Mutating a minibinder against a cyclic nucleotide-binding protein

The target was a cyclic nucleotide-binding domain-containing protein from a Myxococcales bacterium.

Target sequence: MSDEFDRVEALQTSPLFASSGSPRAKLLPMEVQYLADLANRRDLKAGDVLFSQGDPGDAMFVVVSGELEVILHQEDREETIATLTAPQFLGEMTLIDKQPRSATVRATTDCVLLALSYDNIYSFARAHRMGFTCLVINIAKTVSTRLRDMNAAVLEN

Starting binder sequence: LKFFFKIKSMKAADLAKLKKDKKLLKKVNKKFDKYVEALENGDFDEYEDDFSDDEEGVVRLMMY

Folding the sequences together gives this model.
């Protein structure tokens, strides 16, 4: 079953597409279908690097199955700053600011992801302006969640 | 996306320093929550608070 899945369902369960009580954060079924039709499946084996800090980027990803770690390299230190599992997403940083990847992402298990190329996301934005607005809101909501998680982690030390 | 790109800092915050600066982390969390609320209400152009360089660096750490 992990090798076969409904692309629309996988995307719809992601925070990237899911509303959390806001009409502006909910994508229409046809908008989700548009991106599902353009998504590319990406398979990783445990230990594979999806991308490295400093790489150019041209896609973002939704995790369908498996676990990845986000690794930050600062000065002479390396630290895992997050663990990502289905149905989370990643790779949005380069979409937003067009800078090189801000962290290394490595699979810790075998993973299946859906890749959404930035070119396809830009095409989506032109064809479905309100759907793209929903994506932006959902990305911002995820950043807020990550800030809350970091606050909680710091308080628990 | 252009308003979201008002973040001008090119450098992510130092993670070790951030873990020791609970006040900064809480402040950024609150400011960003207000930004998200404005987006959810359709007020894309009305959020006026600028993030400082340090605050932008914290936001950048939360994006991968």
């Amino acid at each position: 079953m992990s090798d076969e899945f409904d692309r629309v369902e996988a995307l719809q369960t992601s925070p990237l597409f899911a509303s959390s009580g806001s009409p502006r954060a909910k994508l229409l079924p046809m908008e989700v279908q548009y991106l599902a039709d353009l998504a590319n499946r990406r398979d990783l084996k445990a230990g594979d690097v999806l991308f490295s800090q400093g790489d150019p980027g041209d896609a973002m990803f939704v995790v369908v199955s498996g676990e990845l770690e986000v690794i930050l390299h600062q000065e002479d230190r390396e630290e895992t700053i997050a663990t990502l599992t289905a149905p989370q997403f990643l790779g949005e940083m380069t979409l937003i600011d067009k800078q090189p990847r801000s962290a290394t992402v490595r699979a810790t298990t075998d993973c299946v992801l859906l890749a959404l190329s930035y070119d396809n996301i830009y095409s989506f934005a032109r064809a479905h302006r309100m759907g793209f607005t929903c994506l932006v809101i959902n990305i911002a909501k995820t950043v807020s969640t990550r800030l809350r998680d970091m606050n909680a982690a710091v308080l628990e030390n | 996306l252009k308003f979201f790109f008002k973040i001008k800092s090119m450098k992510a915050a130092d993670l070790a320093k951030l873990k020791k600066d609970k006040k900064l982390l809480k402040k950024v969390n609150k400011k960003f929550d207000k930004y998200v609320e404005a987006l959810e209400n359709g007020d894309f152009d009305e959020y006026e608070d600028d993030f400082s360089d340090d605050e932008e660096g914290v936001v950048r750490l939360m994006m991968y």

All structures were computed, as was every verdict on whether a mutation helped binding; nothing was measured.

The first mutant was L25K/Y64E. Binder Leu25 lay against target Met150 and Val154, while the binder's last residue, Tyr64, nestled among target Val70, Ile81, Ala82, Leu84 and Arg146 and hydrogen-bonded through its backbone to Gly91 and Glu92. Carrying both mutations, the binder was predicted to interact far more weakly than the starting design. No reliable pose emerged, probably because charges are costly in such greasy surroundings, though either mutation could have been responsible.

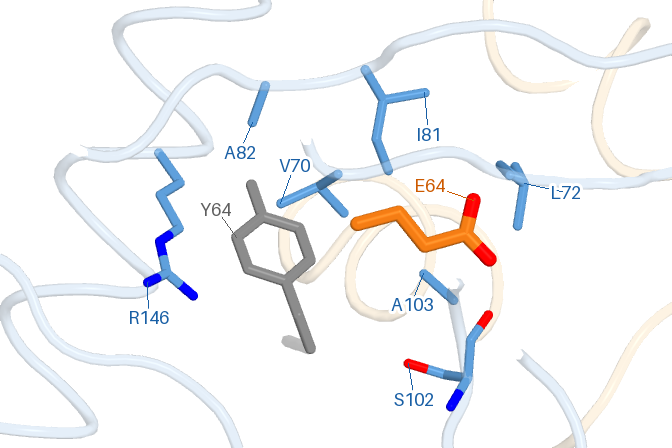
Y64E, laid onto the earlier pose near target Val70, Ile81, Ala82 and Arg146, with the old side chain gray, the new one orange and target residues blue. Throughout, dashed lines are the polar contacts of just the one model drawn; the discussion ignores those that don't recur across predictions.

F44H/Y64Q changed the same tyrosine along with binder Phe44, which rested on target Thr133 and Ile137. Against the starting design, the prediction was weaker binding. His44 made no lasting contact. Gln64 kept the backbone hydrogen bonds and touched target Val70 and Leu90, but lost the rest of the pocket, suggesting that backbone bonds cannot make up for lost aromatic packing.

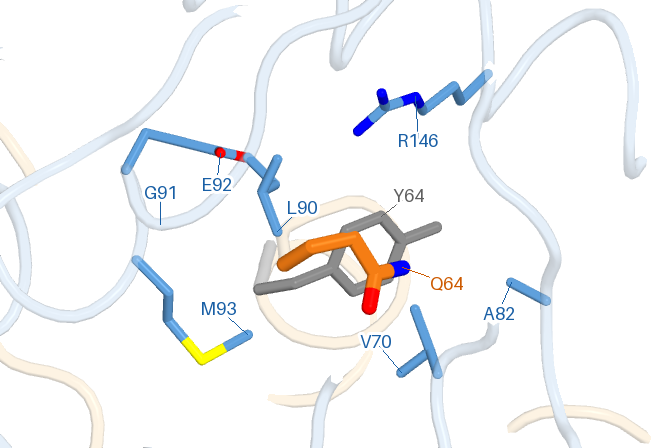
Y64Q among target Val70, Leu90, Gly91 and Glu92.

A12S altered a binder alanine that only grazed target Gln74. Applied to the starting design, it favored predicted binding and was carried forward. Ser12 also only grazed Gln74. Elsewhere, binder Phe4 gained target Val136 while binder Phe5 lost its packing with Ile96, but these shifts do not clearly explain the improvement.

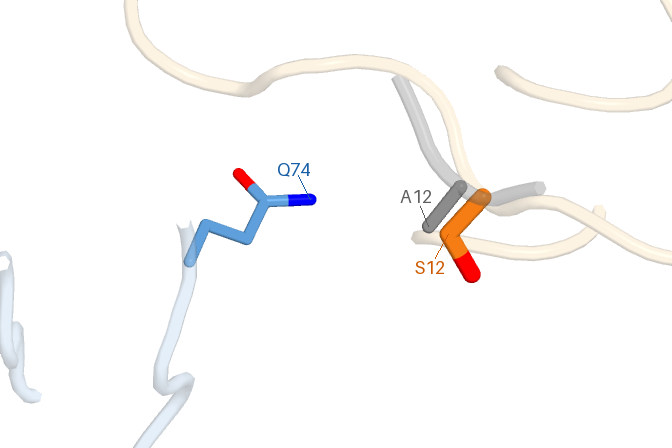
A12S beside target Gln74.

S9I/N41D changed two peripheral binder residues, Ser9 near target Gln99 and Asn41 near target Arg24. With these in place, the modelled binder underperformed the best design so far. Ile9 settled against Gln99 and Asp41 formed no salt bridge, while binder Ala13 and Leu15 lost their backbone hydrogen bonds to target Gln74. Those losses may have outweighed the new packing.

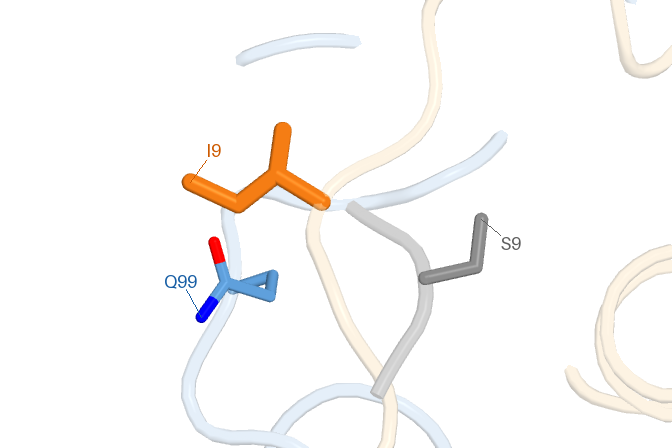
S9I near target Gln99, with the old binder laid onto the new pose.

F5K replaced binder Phe5, which by then just brushed target Ile96. The computed interaction was weaker than that of the best design so far. Lys5 found no stable partner. Even a marginal phenylalanine may help cover a hydrophobic patch or hold the binder's first helix in place.

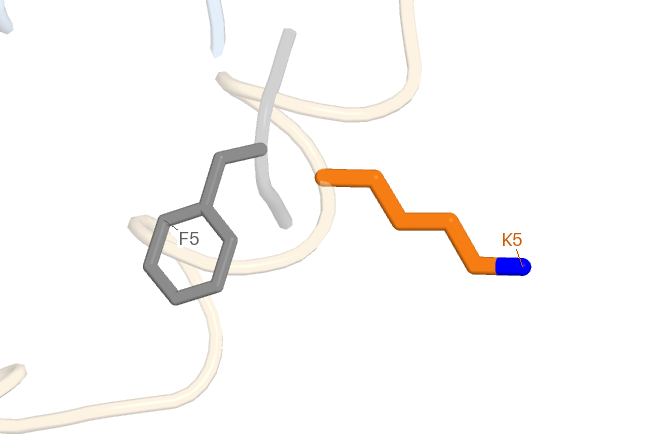
F5K, with the old binder laid onto the new pose and no target residue close enough to draw.

In A16W/F32Y, binder Ala16 had been at the fringe of target Arg77, and binder Phe32 lay across target Ala140, Val143, Ser144 and Leu147. The predicted result was weaker binding. Tyr32 kept those contacts and Trp16 reached target Gln74 and Glu79, but binder Lys19 lost its salt bridge to Glu79. The tryptophan may have displaced it, or the tyrosine hydroxyl may have suited a mostly nonpolar site poorly.

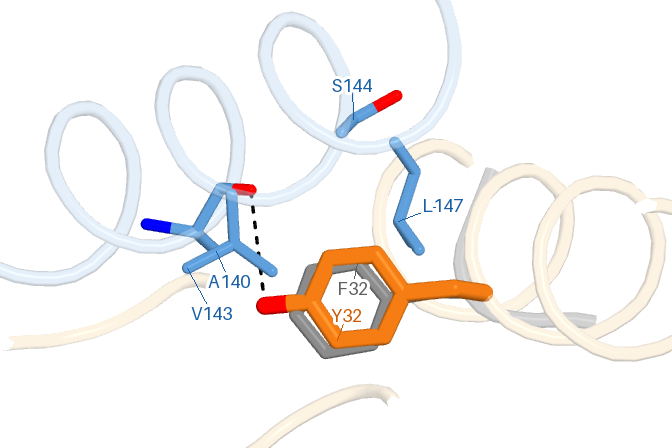
F32Y against target Ala140, Val143, Ser144 and Leu147.

K19S/M62L came next. Binder Lys19 paired with target Glu79 and touched Val154; binder Met62 lay along target Arg146, Leu147 and Met150, its backbone hydrogen-bonded to Arg146. The mutations strongly disfavored predicted binding. Leu62 preserved the methionine's contacts, whereas Ser19 could not form the salt bridge. That makes the lysine's loss the likelier cause, although it was not tested alone.

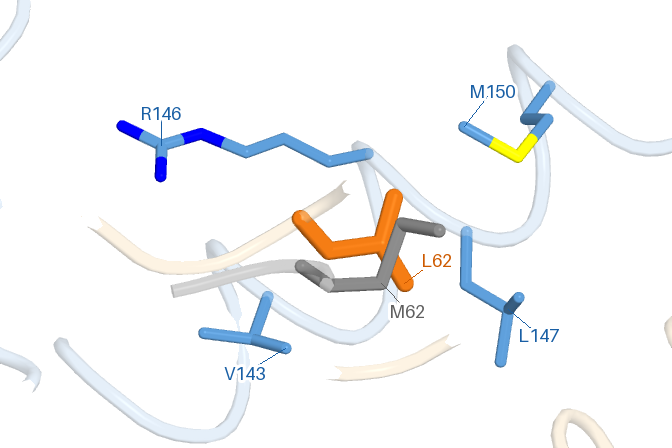
M62L beside target Arg146, Leu147 and Met150.

S9H/V36Q changed binder Ser9, at the edge of target Gln99, and binder Val36, which sat against target Ala140 and Lys141. This mutant fell far short of the best design so far in the predictions and had no dependable pose. A longer, polar glutamine may fit badly where valine met the target helix closely, but the histidine could also have contributed.

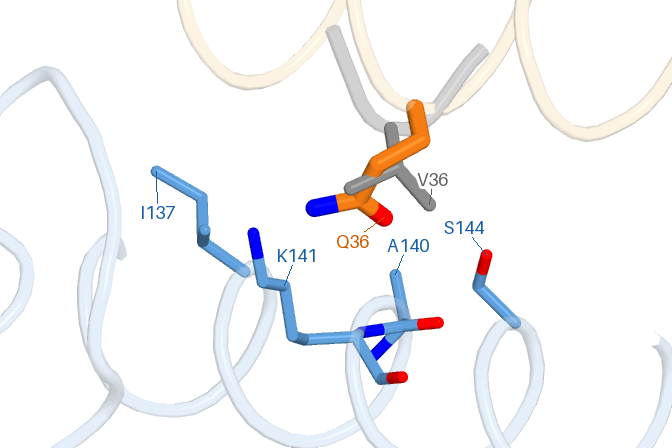
V36Q near target Ile137, Ala140, Lys141 and Ser144.

S12A/R60M restored the binder alanine near target Gln74 and replaced binder Arg60, which touched target Met93 and formed a salt bridge with Asp97. The interaction was predicted to be far weaker, and the binder could not be placed with confidence. The mutant gave up both the helpful serine and a charge pair, so the two costs could not be separated.

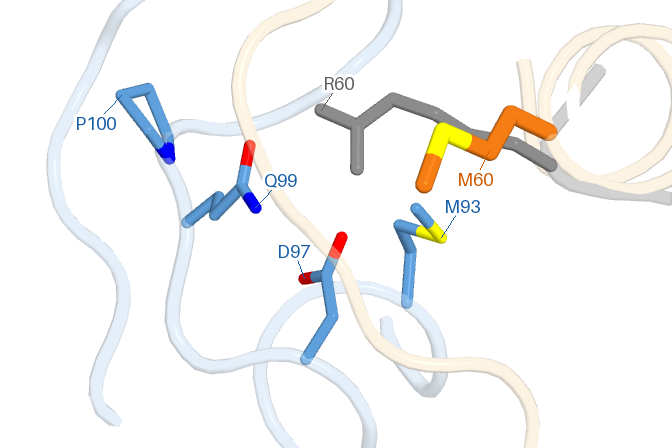
R60M, laid onto the earlier pose near target Met93 and Asp97.

L25I changed only the shape of a binder side chain that contacted target Met150, Asn151 and Val154. Compared with the best design so far, it was computed to be weaker. Ile25 no longer reached Val154, and backbone hydrogen bonds to target Gln74 and Ser102 disappeared elsewhere. Isoleucine branches closer to the backbone than leucine, which may have changed how the helix sat.

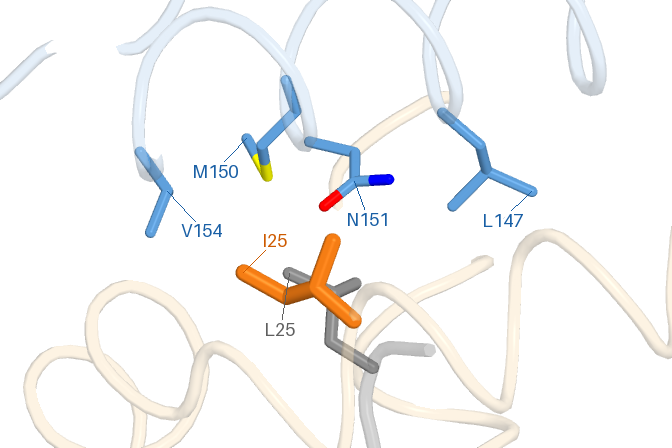
L25I beside target Met150, Asn151 and Val154.

In A13Q/V58R, binder Ala13 had made a backbone hydrogen bond to target Gln74, and binder Val58 had lightly touched target Leu147. Together the mutations strongly disfavored modelled binding, leaving no credible pose. A bulky, charged arginine beside that leucine is a plausible cause, though not an isolated one.

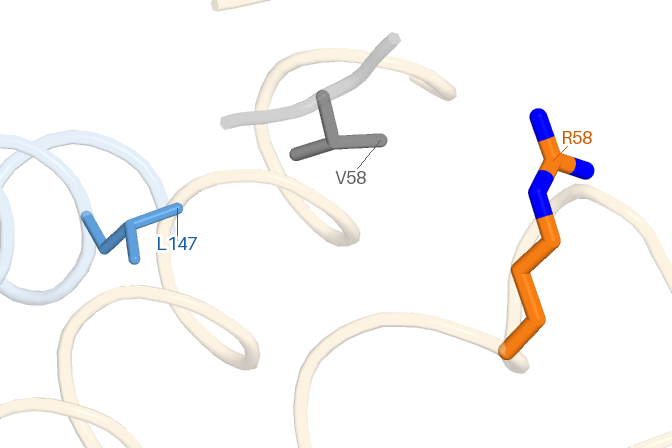
V58R, laid onto the earlier pose near target Leu147.

N41E/M63K replaced binder Asn41, on the margin by target Arg24, and binder Met63, which was tucked against target Glu92, Met93 and Val143 with a backbone hydrogen bond to Ser102. The mutant was predicted to underperform badly, and its placement was uncertain. Despite nearby acidic groups, the site around position 63 probably prefers a nonpolar chain, though Glu41 may share the blame.

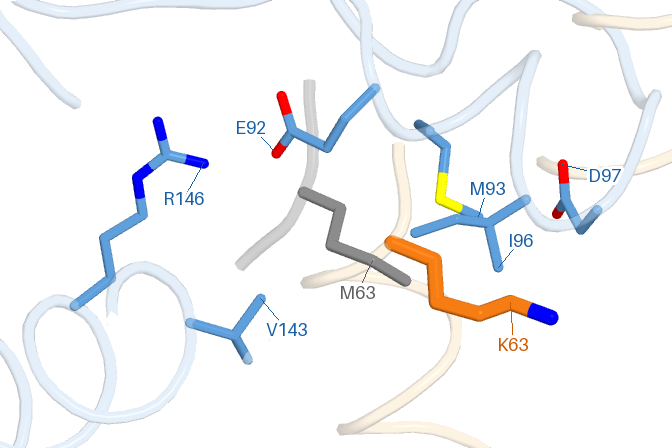
M63K, laid onto the earlier pose near target Glu92, Met93, Ile96 and Val143.

L1M/N29Q altered binder Leu1, which skimmed target Phe132, and binder Asn29, which leaned on target Leu147. Carrying this pair, the binder formed a stronger predicted interaction and became the best design so far. Met1 stayed marginal, while Gln29 lay against target Arg148 and hydrogen-bonded to Asn151. Glutamine's extra reach is a likely explanation, although the mutations were only tested together.

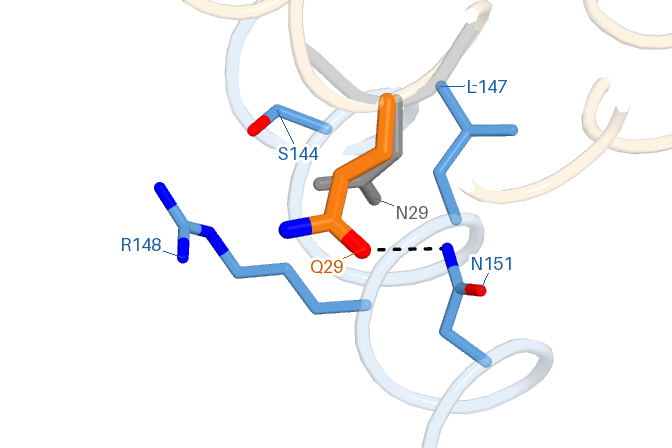
N29Q near target Leu147, Arg148 and Asn151.

F5K/M62G changed binder Phe5, now without a consistent target contact, and binder Met62, still against target Arg146, Leu147 and Met150. The predicted result was weaker binding. Lys5 made no lasting contact. Gly62 kept only the backbone hydrogen bond to Arg146, and binder Leu61 picked up Met150. Since F5K had already hurt on its own, the glycine was not necessarily at fault.

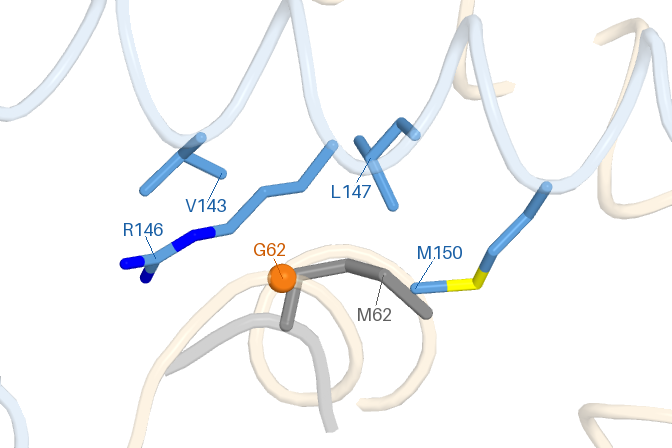
M62G beside target Arg146, Leu147 and Met150.

E56F/R60P replaced binder Glu56, which had no regular target partner, and binder Arg60, the contact for target Met93 and Asp97. The pair disfavored computed binding. Phe56 found nothing to hold, and Pro60 kept Met93 but lost the salt bridge. Proline may also have distorted the binder's last helix, where neighboring Leu61 lost touch with target Leu72.

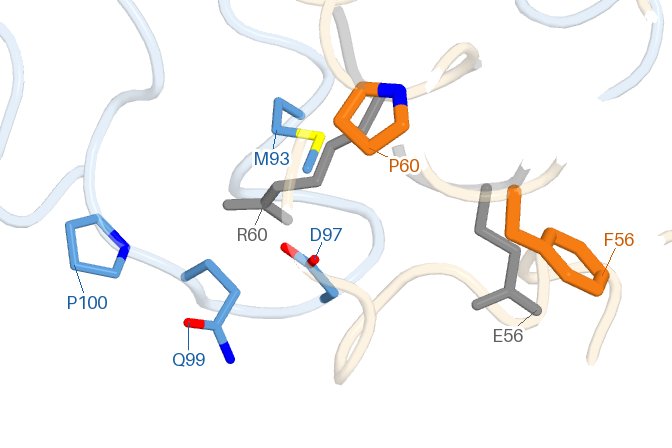
R60P and E56F, shown with target Met93, Asp97, Gln99 and Pro100.

L25I was then applied to the newer background, where binder Leu25 touched target Met150, Asn151 and Val154 and made a backbone hydrogen bond to Asn151. The mutant was predicted to underperform the best design so far. Ile25 again missed Val154 and also lost that hydrogen bond, supporting the idea that shape matters here as well as hydrophobicity.

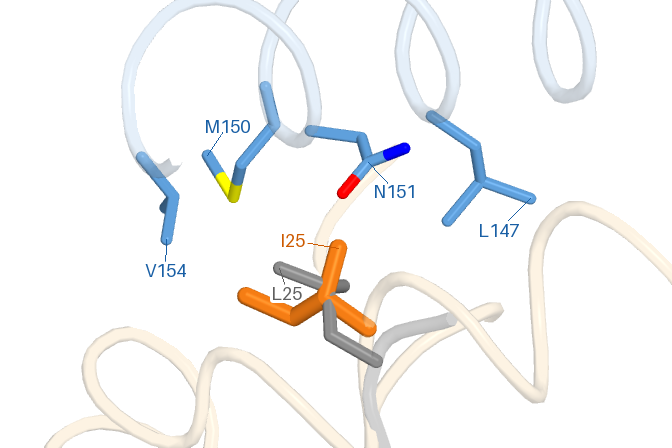
L25I in the newer background, beside target Met150, Asn151 and Val154.

R60Q tested binder Arg60, with its contacts to target Met93 and Asp97, on its own. The modelled interaction was weaker than that of the best design so far. Gln60 retained Met93, but a neutral amide cannot form the salt bridge, which probably mattered in this background.

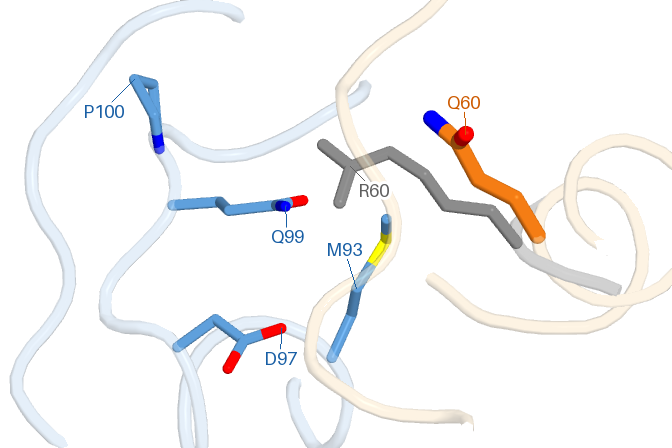
R60Q near target Met93 and Asp97.

L61D/M62F changed binder Leu61, which rested on target Leu72, and binder Met62, alongside target Arg146, Leu147 and Met150. The prediction was weaker binding. Phe62 kept the methionine's contacts, while Asp61 had no stable partner. Trading a hydrophobic contact for an unpaired charge was the likelier cost.

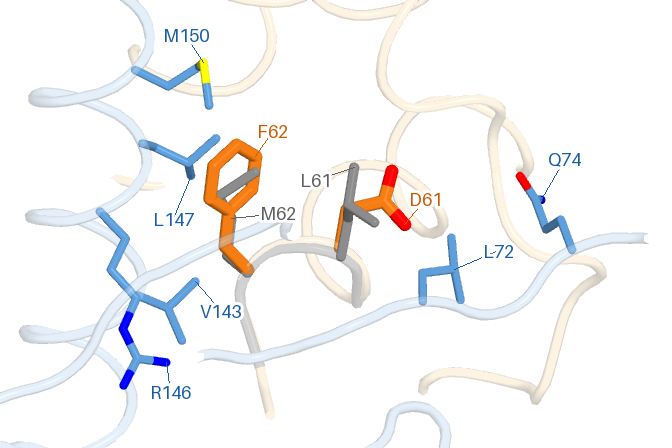
M62F and L61D, shown with target Leu72, Arg146, Leu147 and Met150.

R60Q/M62G combined mutations at binder Arg60, which contacted target Met93 and Asp97, and binder Met62, which contacted target Arg146, Leu147 and Met150. Applied to the best design so far, the pair favored predicted binding and was kept. Gln60 held Met93, Gly62 held the backbone bond to Arg146, and binder Phe4, Ser9 and Leu61 gained target Val143, Gln99 and Met150, respectively. Because R60Q alone had hurt, the glycine made the difference in this background, perhaps by letting the binder resettle. The effect of M62G alone remained untested.

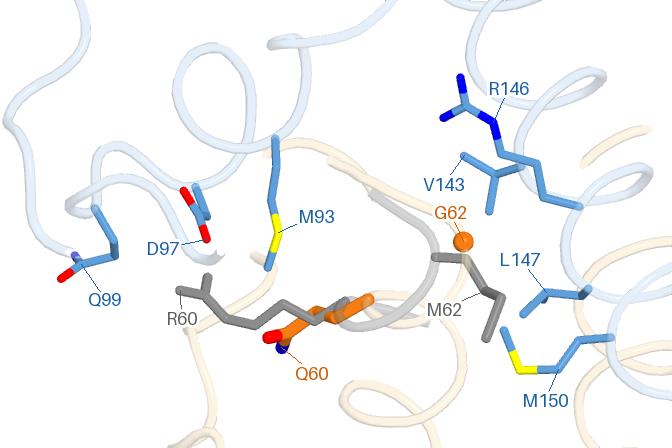
M62G and R60Q, shown with target Met93, Asp97, Arg146 and Met150.

The best design overall carried L1M/A12S/N29Q/R60Q/M62G. It was predicted to bind far better than the starting design, with a confidently modelled interface.

Final binder sequence: MKFFFKIKSMKSADLAKLKKDKKLLKKVQKKFDKYVEALENGDFDEYEDDFSDDEEGVVQLGMY

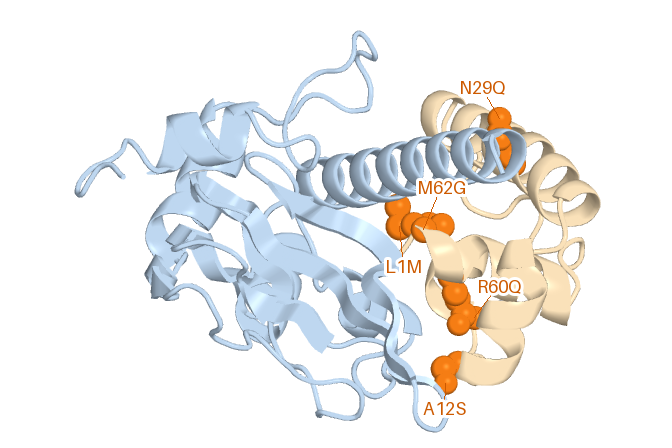
The final complex, with the target pale blue, the binder pale orange and side chains that differ from the start as orange spheres.

For this target, the predictions favor nonpolar coverage of the surface around its Met93, Ile96, Val136, Ala140 and Val143, supplied by binder Phe4, Phe5, Phe32, Val36 and Met63. They also favor aromatic Tyr64 in the pocket by target Val70, Ala82 and Leu84, leucine at binder position 61 by target Met150, and leucine over isoleucine at 25. Much of this evidence came from paired mutations, so individual preferences are tentative.

Around that core, the favored design matched polar groups: binder Lys19 with target Glu79, Gln29 with Asn151, Asp33 with Ser144 and Arg148, and Glu40 with Lys141. Serine was preferred to alanine at binder position 12. Position 62 kept its backbone bond to target Arg146 without any side chain, and giving up the Arg60 salt bridge paid off only alongside that glycine. The predictions argue against putting charged or polar groups at the hydrophobic contacts, removing Lys19, or placing proline in the last helix.